Q: The target is a DUF3783 domain-containing protein from Shuttleworthia: MTRKLLLFCVDQDRLREIRRLAQRMDIEVVRIERPGYWQKLGYLAKMTGFTEESRVYMGAEFPEEMMLMVGFGSRDLDWFLAAWKETGLPPVRLKAMATQTNLQWSPVALFQELFEEDRQMRFGS

The starting binder is a nanobody: EVQLQASGGGFVQPGGSLRLSCAASGYIFRLLGMGWFRQAPGKEREFVSAISADEGGTTYYADSVKGRFTISRDNSKNTVYLQMNSLRAEDTATYYCAPAAYTRSTNKFVAVGYWGQGTQVTVSS

Modelled complex:
Amino acid sequence: MTRKLLLFCVDQDRLREIRRLAQRMDIEVVRIERPGYWQKLGYLAKMTGFTEESRVYMGAEFPEEMMLMVGFGSRDLDWFLAAWKETGLPPVRLKAMATQTNLQWSPVALFQELFEEDRQMRFGS
Amino acid sequence: EVQLQASGGGFVQPGGSLRLSCAASGYIFRLLGMGWFRQAPGKEREFVSAISADEGGTTYYADSVKGRFTISRDNSKNTVYLQMNSLRAEDTATYYCAPAAYTRSTNKFVAVGYWGQGTQVTVSS
């Protein structure tokens, strides 16, 4: 099982920083470009059983970074976040672990979900 | 949860005008390219017009409506508009708004995601 980070809306400097951390931990990093924002997340993670979407995203870039952790167990998550904290790098605020359910979603759908969850936690619901 | 509500349809004589509106909820609307699509009885849904999410909003039109229809958007109201002028009997259809995606293989725009109900436009001869 290969652990991967799918990254959205990260610039080159941020990408380099995240790759340095991920390399030490044997985690693959994949930056997803906007034309792919309608693909299924499982397809973007190069998993079997996902069909390529022929429709190209023509929307704007997300207003902030997003990260999907693929192939992570709960211990992997704790280990990775602790290592991230040790680096002093700013966290990626919108993040999730991949699940059978959300791997069927697009980056647009994931972003909408995480953005709304984050907003509700910050401003109440 | 994104909701799309098309309105503004009605009955009009050939040569007349109508203005359709598509109201959306949720922040994600501002990120999406949006389109108008229509379906006449017994026919497949077809592309009418699209507008990108970029600043300045690039517009696209089906050949059958170029010069007669104008798409626009107002992100402050989360709304997309379709101004329809010089209406013809063949414009009779149910009009739907939806997020738009580009299909490289056909060089055409297609709808993605949720359609909503749509609004009936009838051009009586």
């Amino acid at each position: 099982m290969t652990r991967k980070l799918l990254l959205f809306c990260v610039d080159q400097d941020r990408l380099r920083e995240i790759r340095r951390l991920a390399q030490r931990m044997d985690i693959e990093v994949v930056r997803i470009e906007r034309p792919g924002y309608w693909q299924k997340l499982g397809y973007l993670a190069k998993m079997t059983g996902f069909t390529e979407e022929s429709r190209v995203y023509m929307g704007a870039e997300f207003p902030e970074e997003m990260m999907l952790m693929v192939g992570f167990g709960s211990r992997d998550l704790d280990w990775f976040l602790a290592a991230w904290k040790e680096t002093g790098l700013p966290p990626v605020r919108l993040k999730a672990m991949a699940t059978q359910t959300n791997l069927q979603w697009s980056p647009v759908a994931l972003f909408q979900e995480l953005f709304e969850e984050d907003r509700q936690m910050r401003f109440g619901s | 949860e994104v909701q799309l509500q098309a309105s503004g349809g009605g009955f009009v004589q050939p040569g007349g005008s109508l203005r359709l509106s598509c109201a959306a909820s949720g922040y994600i609307f501002r990120l999406l390219g949006m389109g108008w699509f229509r379906q006449a009885p017994g026919k497949e849904r077809e592309f009418v017009s699209a507008i990108s999410a970029d600043e300045g909003g690039t517009t696209y039109y089906a050949d059958s409506v170029k010069g007669r229809f104008t798409i626009s958007r107002d992100n402050s109201k989360n709304t997309v508009y379709l101004q329809m002028n010089s209406l013809r009997a063949e414009d009779t259809a149910t009009y739907y708004c939806a997020p738009a995606a580009y299909t490289r293989s056909t060089n055409k725009f297609v709808a993605v995601g949720y359609w909503g109900q749509g609004t009936q436009v009838t051009v009586s001869s």

Where do they meet?

A: The site combines the target's Trp38 and its Ser54 to Pro63 loop with helical residues including Val108, Phe111, Gln112 and Phe115. The binder's CDR1 touches both helix and loop, while CDR2 and CDR3 lie along the loop. Numbering is sequential in each chain, with no antibody scheme. All structures here are modelled, and every binding effect is a prediction rather than a measurement.

Q: What's the verdict on P99K?

A: Unfavourable, with weaker predicted binding. Pro99 in CDR3 has no consistent target contact, yet the lysine design cannot be placed reliably. Contacts don't explain this; perhaps proline helps shape CDR3. The starting design remains our reference, the best so far.

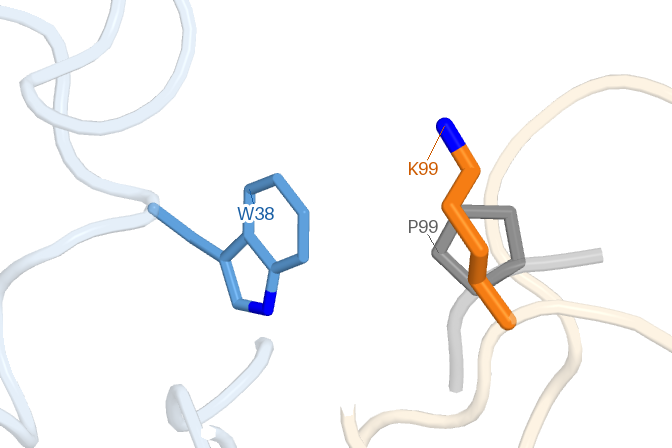
P99K near target Trp38, with the old side chain in gray, the new one in orange and the target in blue. In every panel, a dashed line is a polar contact in that particular model; the text follows the consensus of the predictions, so the two can differ.

Q: Should I expect V110R/V112S to boost binding?

A: No, expect a steep decline. Both CDR3 valines rest against target Arg55, and Val112 also meets target Trp38. After the substitutions, the pose is uncertain. Charge repulsion from Arg55 or lost nonpolar packing could be responsible, but the two changes can't be separated.

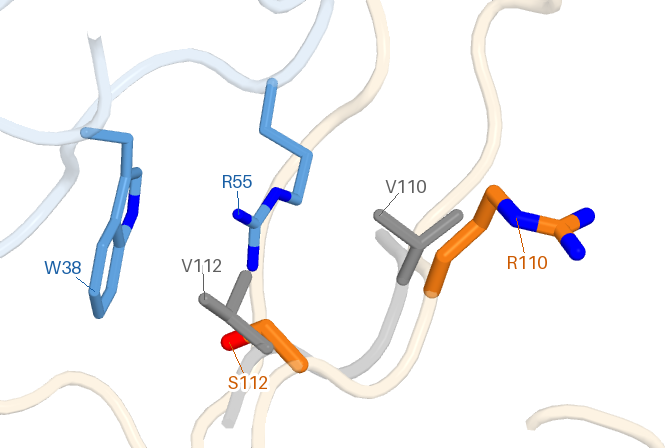
V110R/V112S beside target Trp38 and Arg55.

Q: Is A53L tolerated without loss of affinity?

A: Yes, and predicted affinity even improves greatly. In CDR2, leucine keeps alanine's contacts with target Gly59 and Ala60 and adds a backbone-to-backbone hydrogen bond with target Met58. Binder Ser52 now touches that methionine too, and binder Leu32 reaches target Tyr57 and Val108. The larger nonpolar side chain may seat the whole interface more snugly. This design becomes the reference.

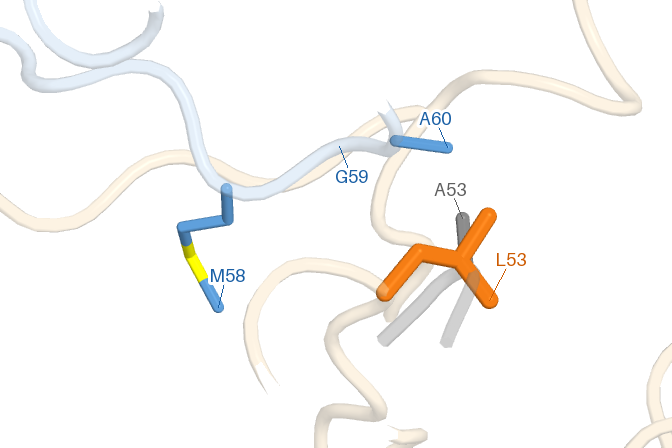
A53L with target Met58, Gly59 and Ala60.

Q: Does L32F strengthen the binder's hold on the target?

A: No, modelled binding gets much weaker. Leu32 in CDR1 nestles among target Trp38, Tyr57 and Val108, whereas phenylalanine yields no dependable pose. Its rigid ring is probably a poor fit for this hydrophobic space.

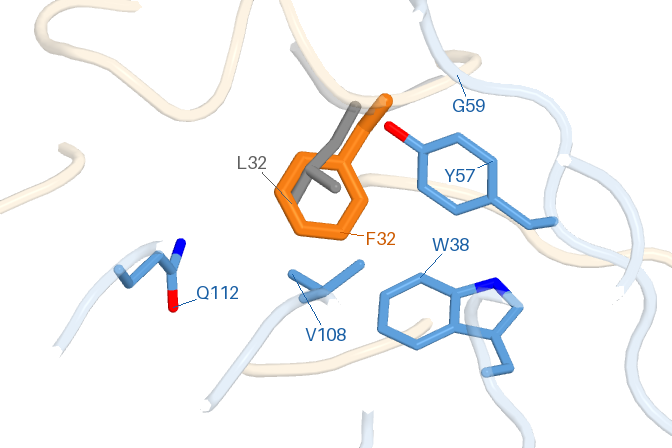
L32F among target Trp38, Tyr57, Gly59, Val108 and Gln112.

Q: Should I prioritize S52I when choosing which binders to make?

A: No, deprioritize it; predicted binding falls sharply. Ser52 in CDR2 lies against target Met58, and with isoleucine the binder's placement becomes unclear. A hydrophobic partner for methionine sounds reasonable, but a branched side chain may not fit where the small, polar serine does.

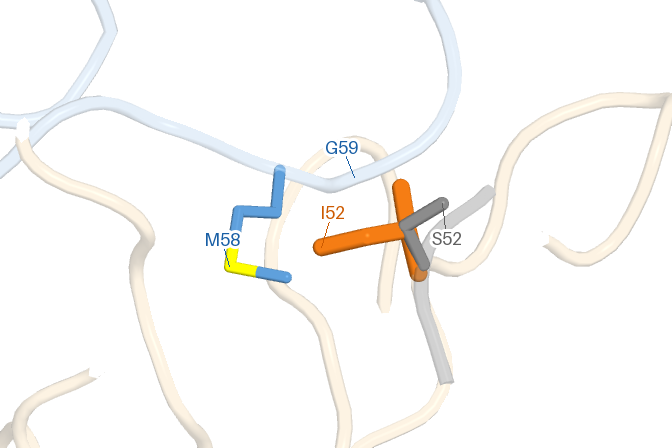
S52I laid onto the earlier design's pose, near target Met58 and Gly59.

Q: What's the verdict on G33Q/R104Y?

A: Strongly unfavourable, with much weaker computed binding. Gly33 in CDR1 only grazes target Met58 and Gly59, while Arg104 in CDR3 rests on target Val56. The new design has no trustworthy pose, so neither substitution can be singled out.

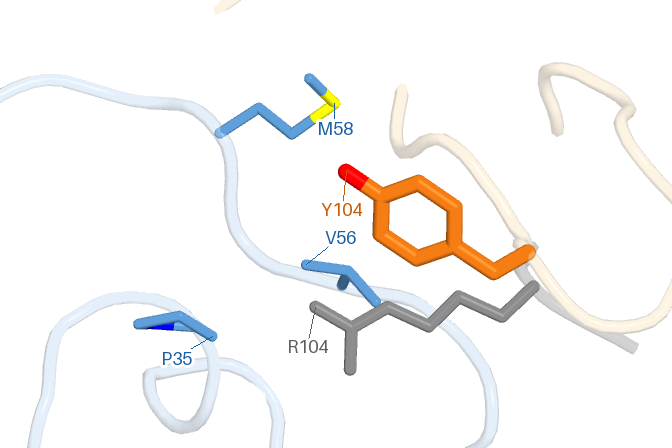
R104Y with target Pro35, Val56 and Met58.

Q: Should I expect L32G to boost binding?

A: No, expect a large decline. Glycine removes the side chain that bridges target Trp38, Tyr57 and Val108, and no convincing arrangement emerges. It likely leaves a gap and may loosen CDR1.

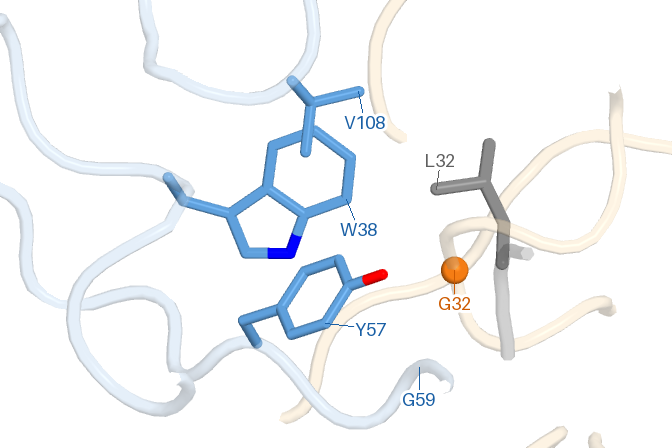
L32G with target Trp38, Tyr57, Gly59 and Val108.

Q: Is L32I tolerated without loss of affinity?

A: No, predicted affinity drops heavily, again without a reliable pose. Isoleucine matches leucine in size and hydrophobicity but branches closer to the backbone. Together with phenylalanine and glycine, it suggests that the target's Trp38, Tyr57 and Val108 patch depends on leucine's particular shape.

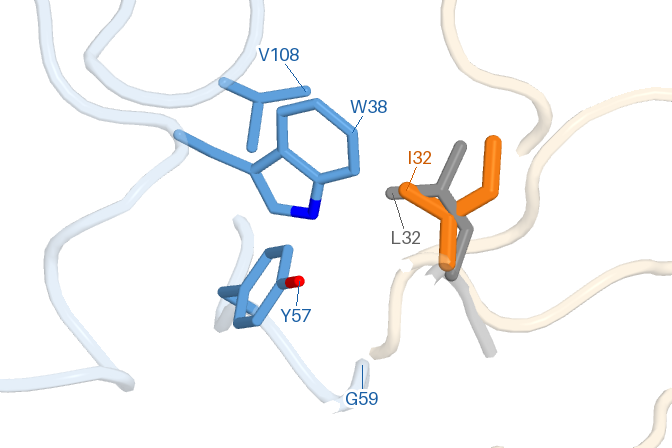
L32I with target Trp38, Tyr57, Gly59 and Val108.

Q: Does T103D/S105D strengthen the binder's hold?

A: Yes, it strengthens predicted binding. In CDR3, Thr103 only brushes target Ser54 and Arg55, and Ser105 hardly reaches that serine. Now binder Asp103 hydrogen-bonds to Ser54 and lies against Arg55, while binder Asp105 contacts Ser54. Between them, Arg104 gains a salt bridge to target Glu52 and hydrogen bonds to the backbone of target Glu53 and Ser54, although binder Tyr102 loses contact with target Met58. A carboxylate plausibly suits a stretch offering a hydroxyl and a positive charge. Both substitutions join A53L in the reference.

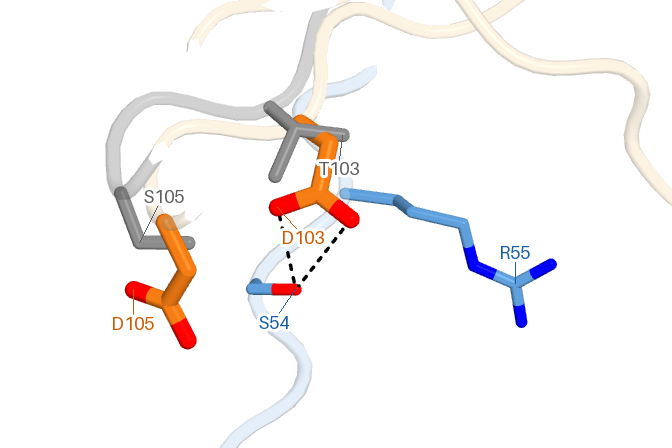
T103D/S105D beside target Ser54 and Arg55.

Q: Should I prioritize D105S?

A: There's no particular reason to; computed binding is about unchanged. The restored serine hydrogen-bonds to target Ser54 where aspartate simply touches it, and binder Arg104 loses its bond to the backbone of target Glu53. Since this design keeps T103D, that substitution probably supplies most of the pair's gain. The reference retains Asp105.

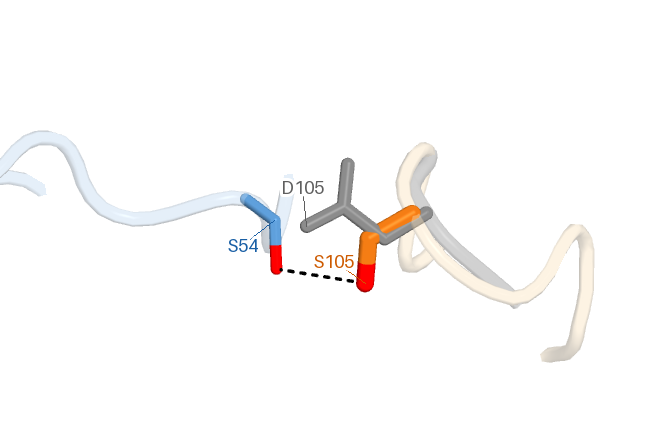
D105S next to target Ser54.

Q: What's the verdict on S52L/V112T?

A: Very unfavourable, with far weaker modelled binding. Binder position 52 still touches target Met58, and position 112 still touches target Trp38. The losses lie elsewhere: binder Ile28 and Leu32 both leave target Val108, and binder Leu53 loses its backbone bond to Met58. Extra bulk in CDR2 or added polarity in CDR3 may shift the binder.

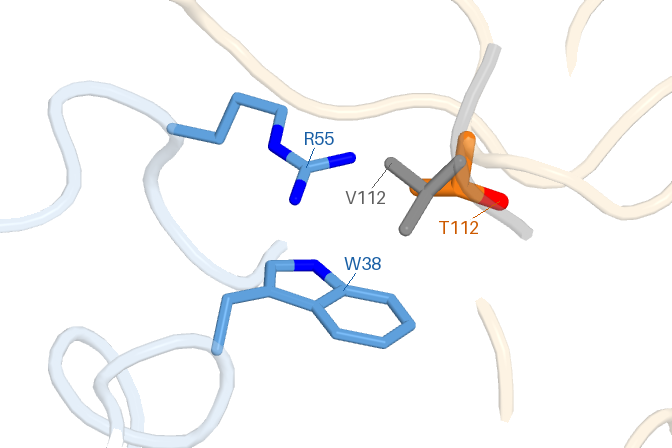
V112T beside target Trp38 and Arg55.

Q: Should I expect S52G/D54V to boost binding?

A: No, expect a severe decline. In CDR2, Ser52 contacts target Met58, and Asp54 skims target Arg34, Met58 and Gly59. Neither replacement keeps a consistent contact. Added flexibility or the lost negative charge could matter, and this design doesn't say which.

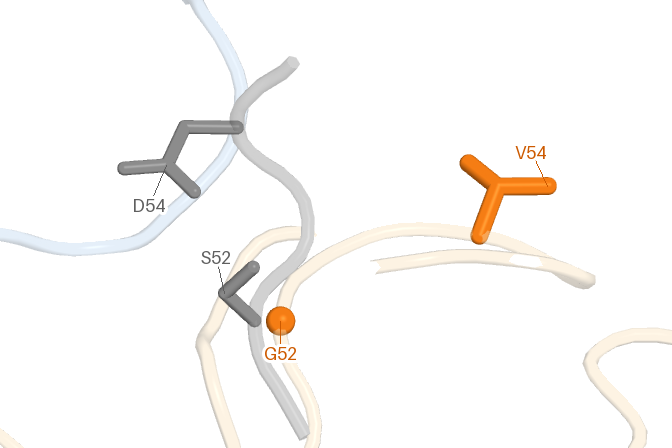
S52G/D54V with the old binder laid onto the new pose and no target residue close enough to draw.

Q: Is L53G tolerated without loss of affinity?

A: No, affinity is predicted to fall. Glycine keeps the backbone bond to target Met58 but gives up the packing against target Gly59 and Ala60. Binder Tyr27 and Leu31 also lose target Pro63, and binder Leu32 loses target Tyr57. A new contact from Leu31 to target Phe62 and a salt bridge from binder Asp54 to target Arg34 apparently don't compensate. Leucine's value thus seems to extend beyond the hydrogen bond.

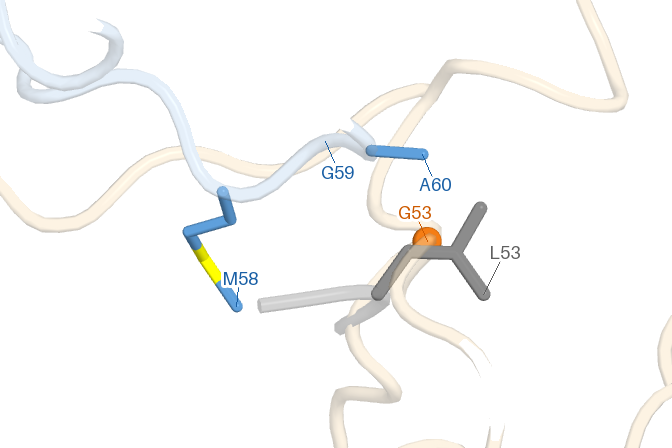
L53G with target Met58, Gly59 and Ala60.

Q: Does G33L strengthen the binder's hold?

A: No, predicted binding stays roughly level, and the reference stands. Leucine presses against target Met58, which glycine scarcely reaches, and binder Leu31 gains target Phe62. However, Leu31 loses its hydrogen bond to target Tyr57, while Met58 loses its contact with binder Ser52 and its backbone bond with binder Leu53. Gains and losses appear to cancel.

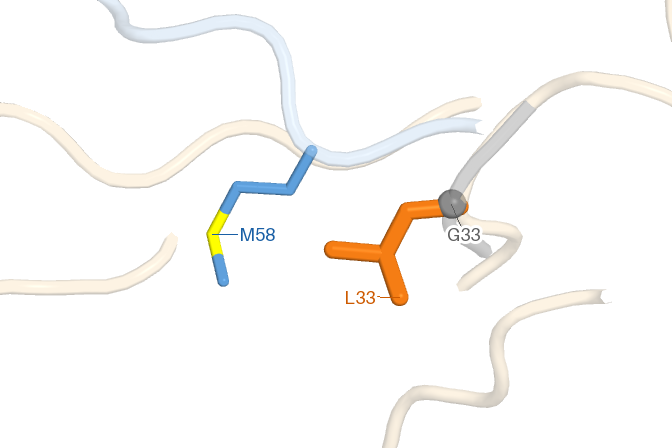
G33L beside target Met58.

Q: Should I prioritize G33A?

A: Yes, prioritize it; predicted binding rises. Alanine also turns glycine's glancing touch into packing against target Met58, with no contacts lost elsewhere. A methyl group seems enough to reach the methionine without displacing its neighbours. G33A joins the reference.

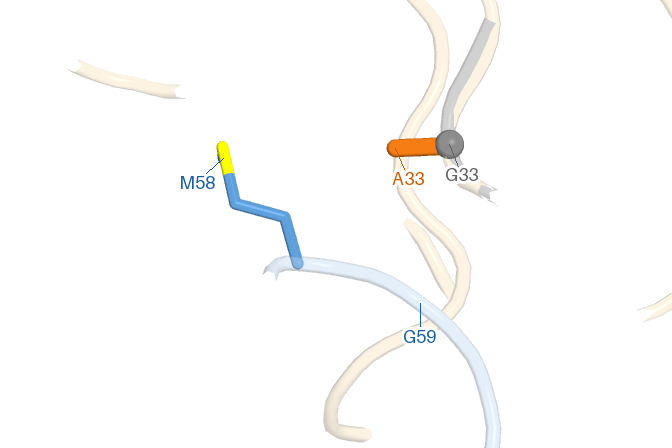
G33A beside target Met58 and Gly59.

Q: What's the verdict on L31V?

A: Unfavourable, with weaker binding expected. Valine preserves this CDR1 position's backbone hydrogen bonds with target Tyr57 and Ala60, but it leans on Ala60 instead of target Pro63 and Phe111. It is probably too short to reach those nonpolar rings.

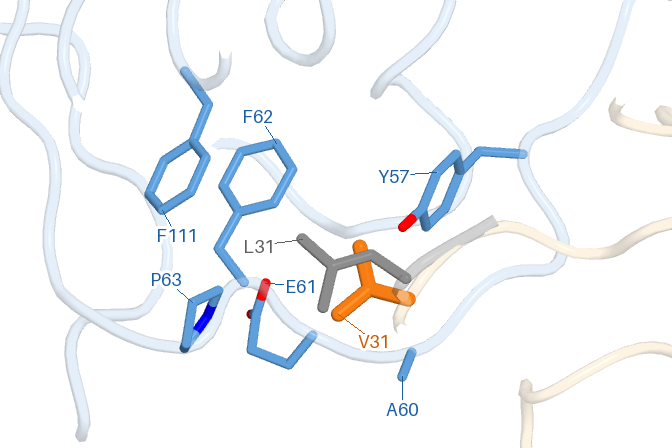
L31V with target Tyr57, Ala60, Glu61, Phe62, Pro63 and Phe111.

Q: Which design comes out best overall?

A: The one carrying G33A/A53L/T103D/S105D, which has a confidently modelled interface and is predicted to bind far better than the start. Its sequence is: EVQLQASGGGFVQPGGSLRLSCAASGYIFRLLAMGWFRQAPGKEREFVSAISLDEGGTTYYADSVKGRFTISRDNSKNTVYLQMNSLRAEDTATYYCAPAAYDRDTNKFVAVGYWGQGTQVTVSS

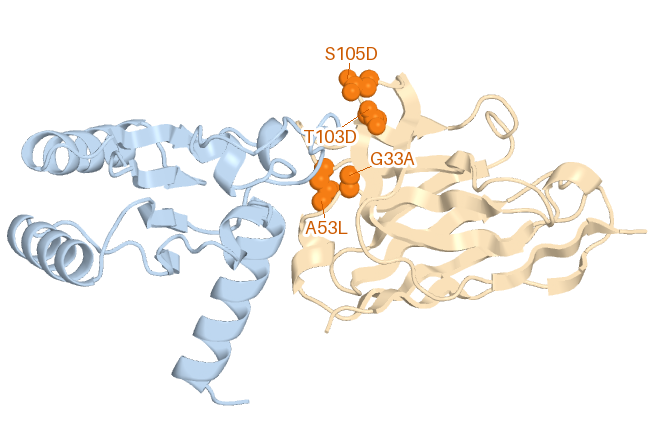
The whole final complex, with the target in pale blue, the binder in pale orange and side chains that differ from the start as orange spheres.

Q: So what does this target want from a binder?

A: The predictions favour closely fitted nonpolar side chains alongside backbone hydrogen bonds to the target loop. In CDR1, that means Leu31 reaching target Pro63 and Phe111, Leu32 fitting among target Trp38, Tyr57 and Val108, and a small alanine at 33 against target Met58. In CDR2, they favour serine at 52 and leucine at 53, the latter covering target Gly59 and Ala60. In CDR3, they favour aspartate at 103 beside target Ser54 and Arg55, while position 105 accepts aspartate or serine.

They argue against reshaping binder Leu32, shortening Leu31 or Leu53, putting isoleucine at 52, or exchanging Pro99 for lysine. Keeping the binder's Asp54, Arg104, Val110 and Val112 is also prudent, though that evidence comes only from paired substitutions.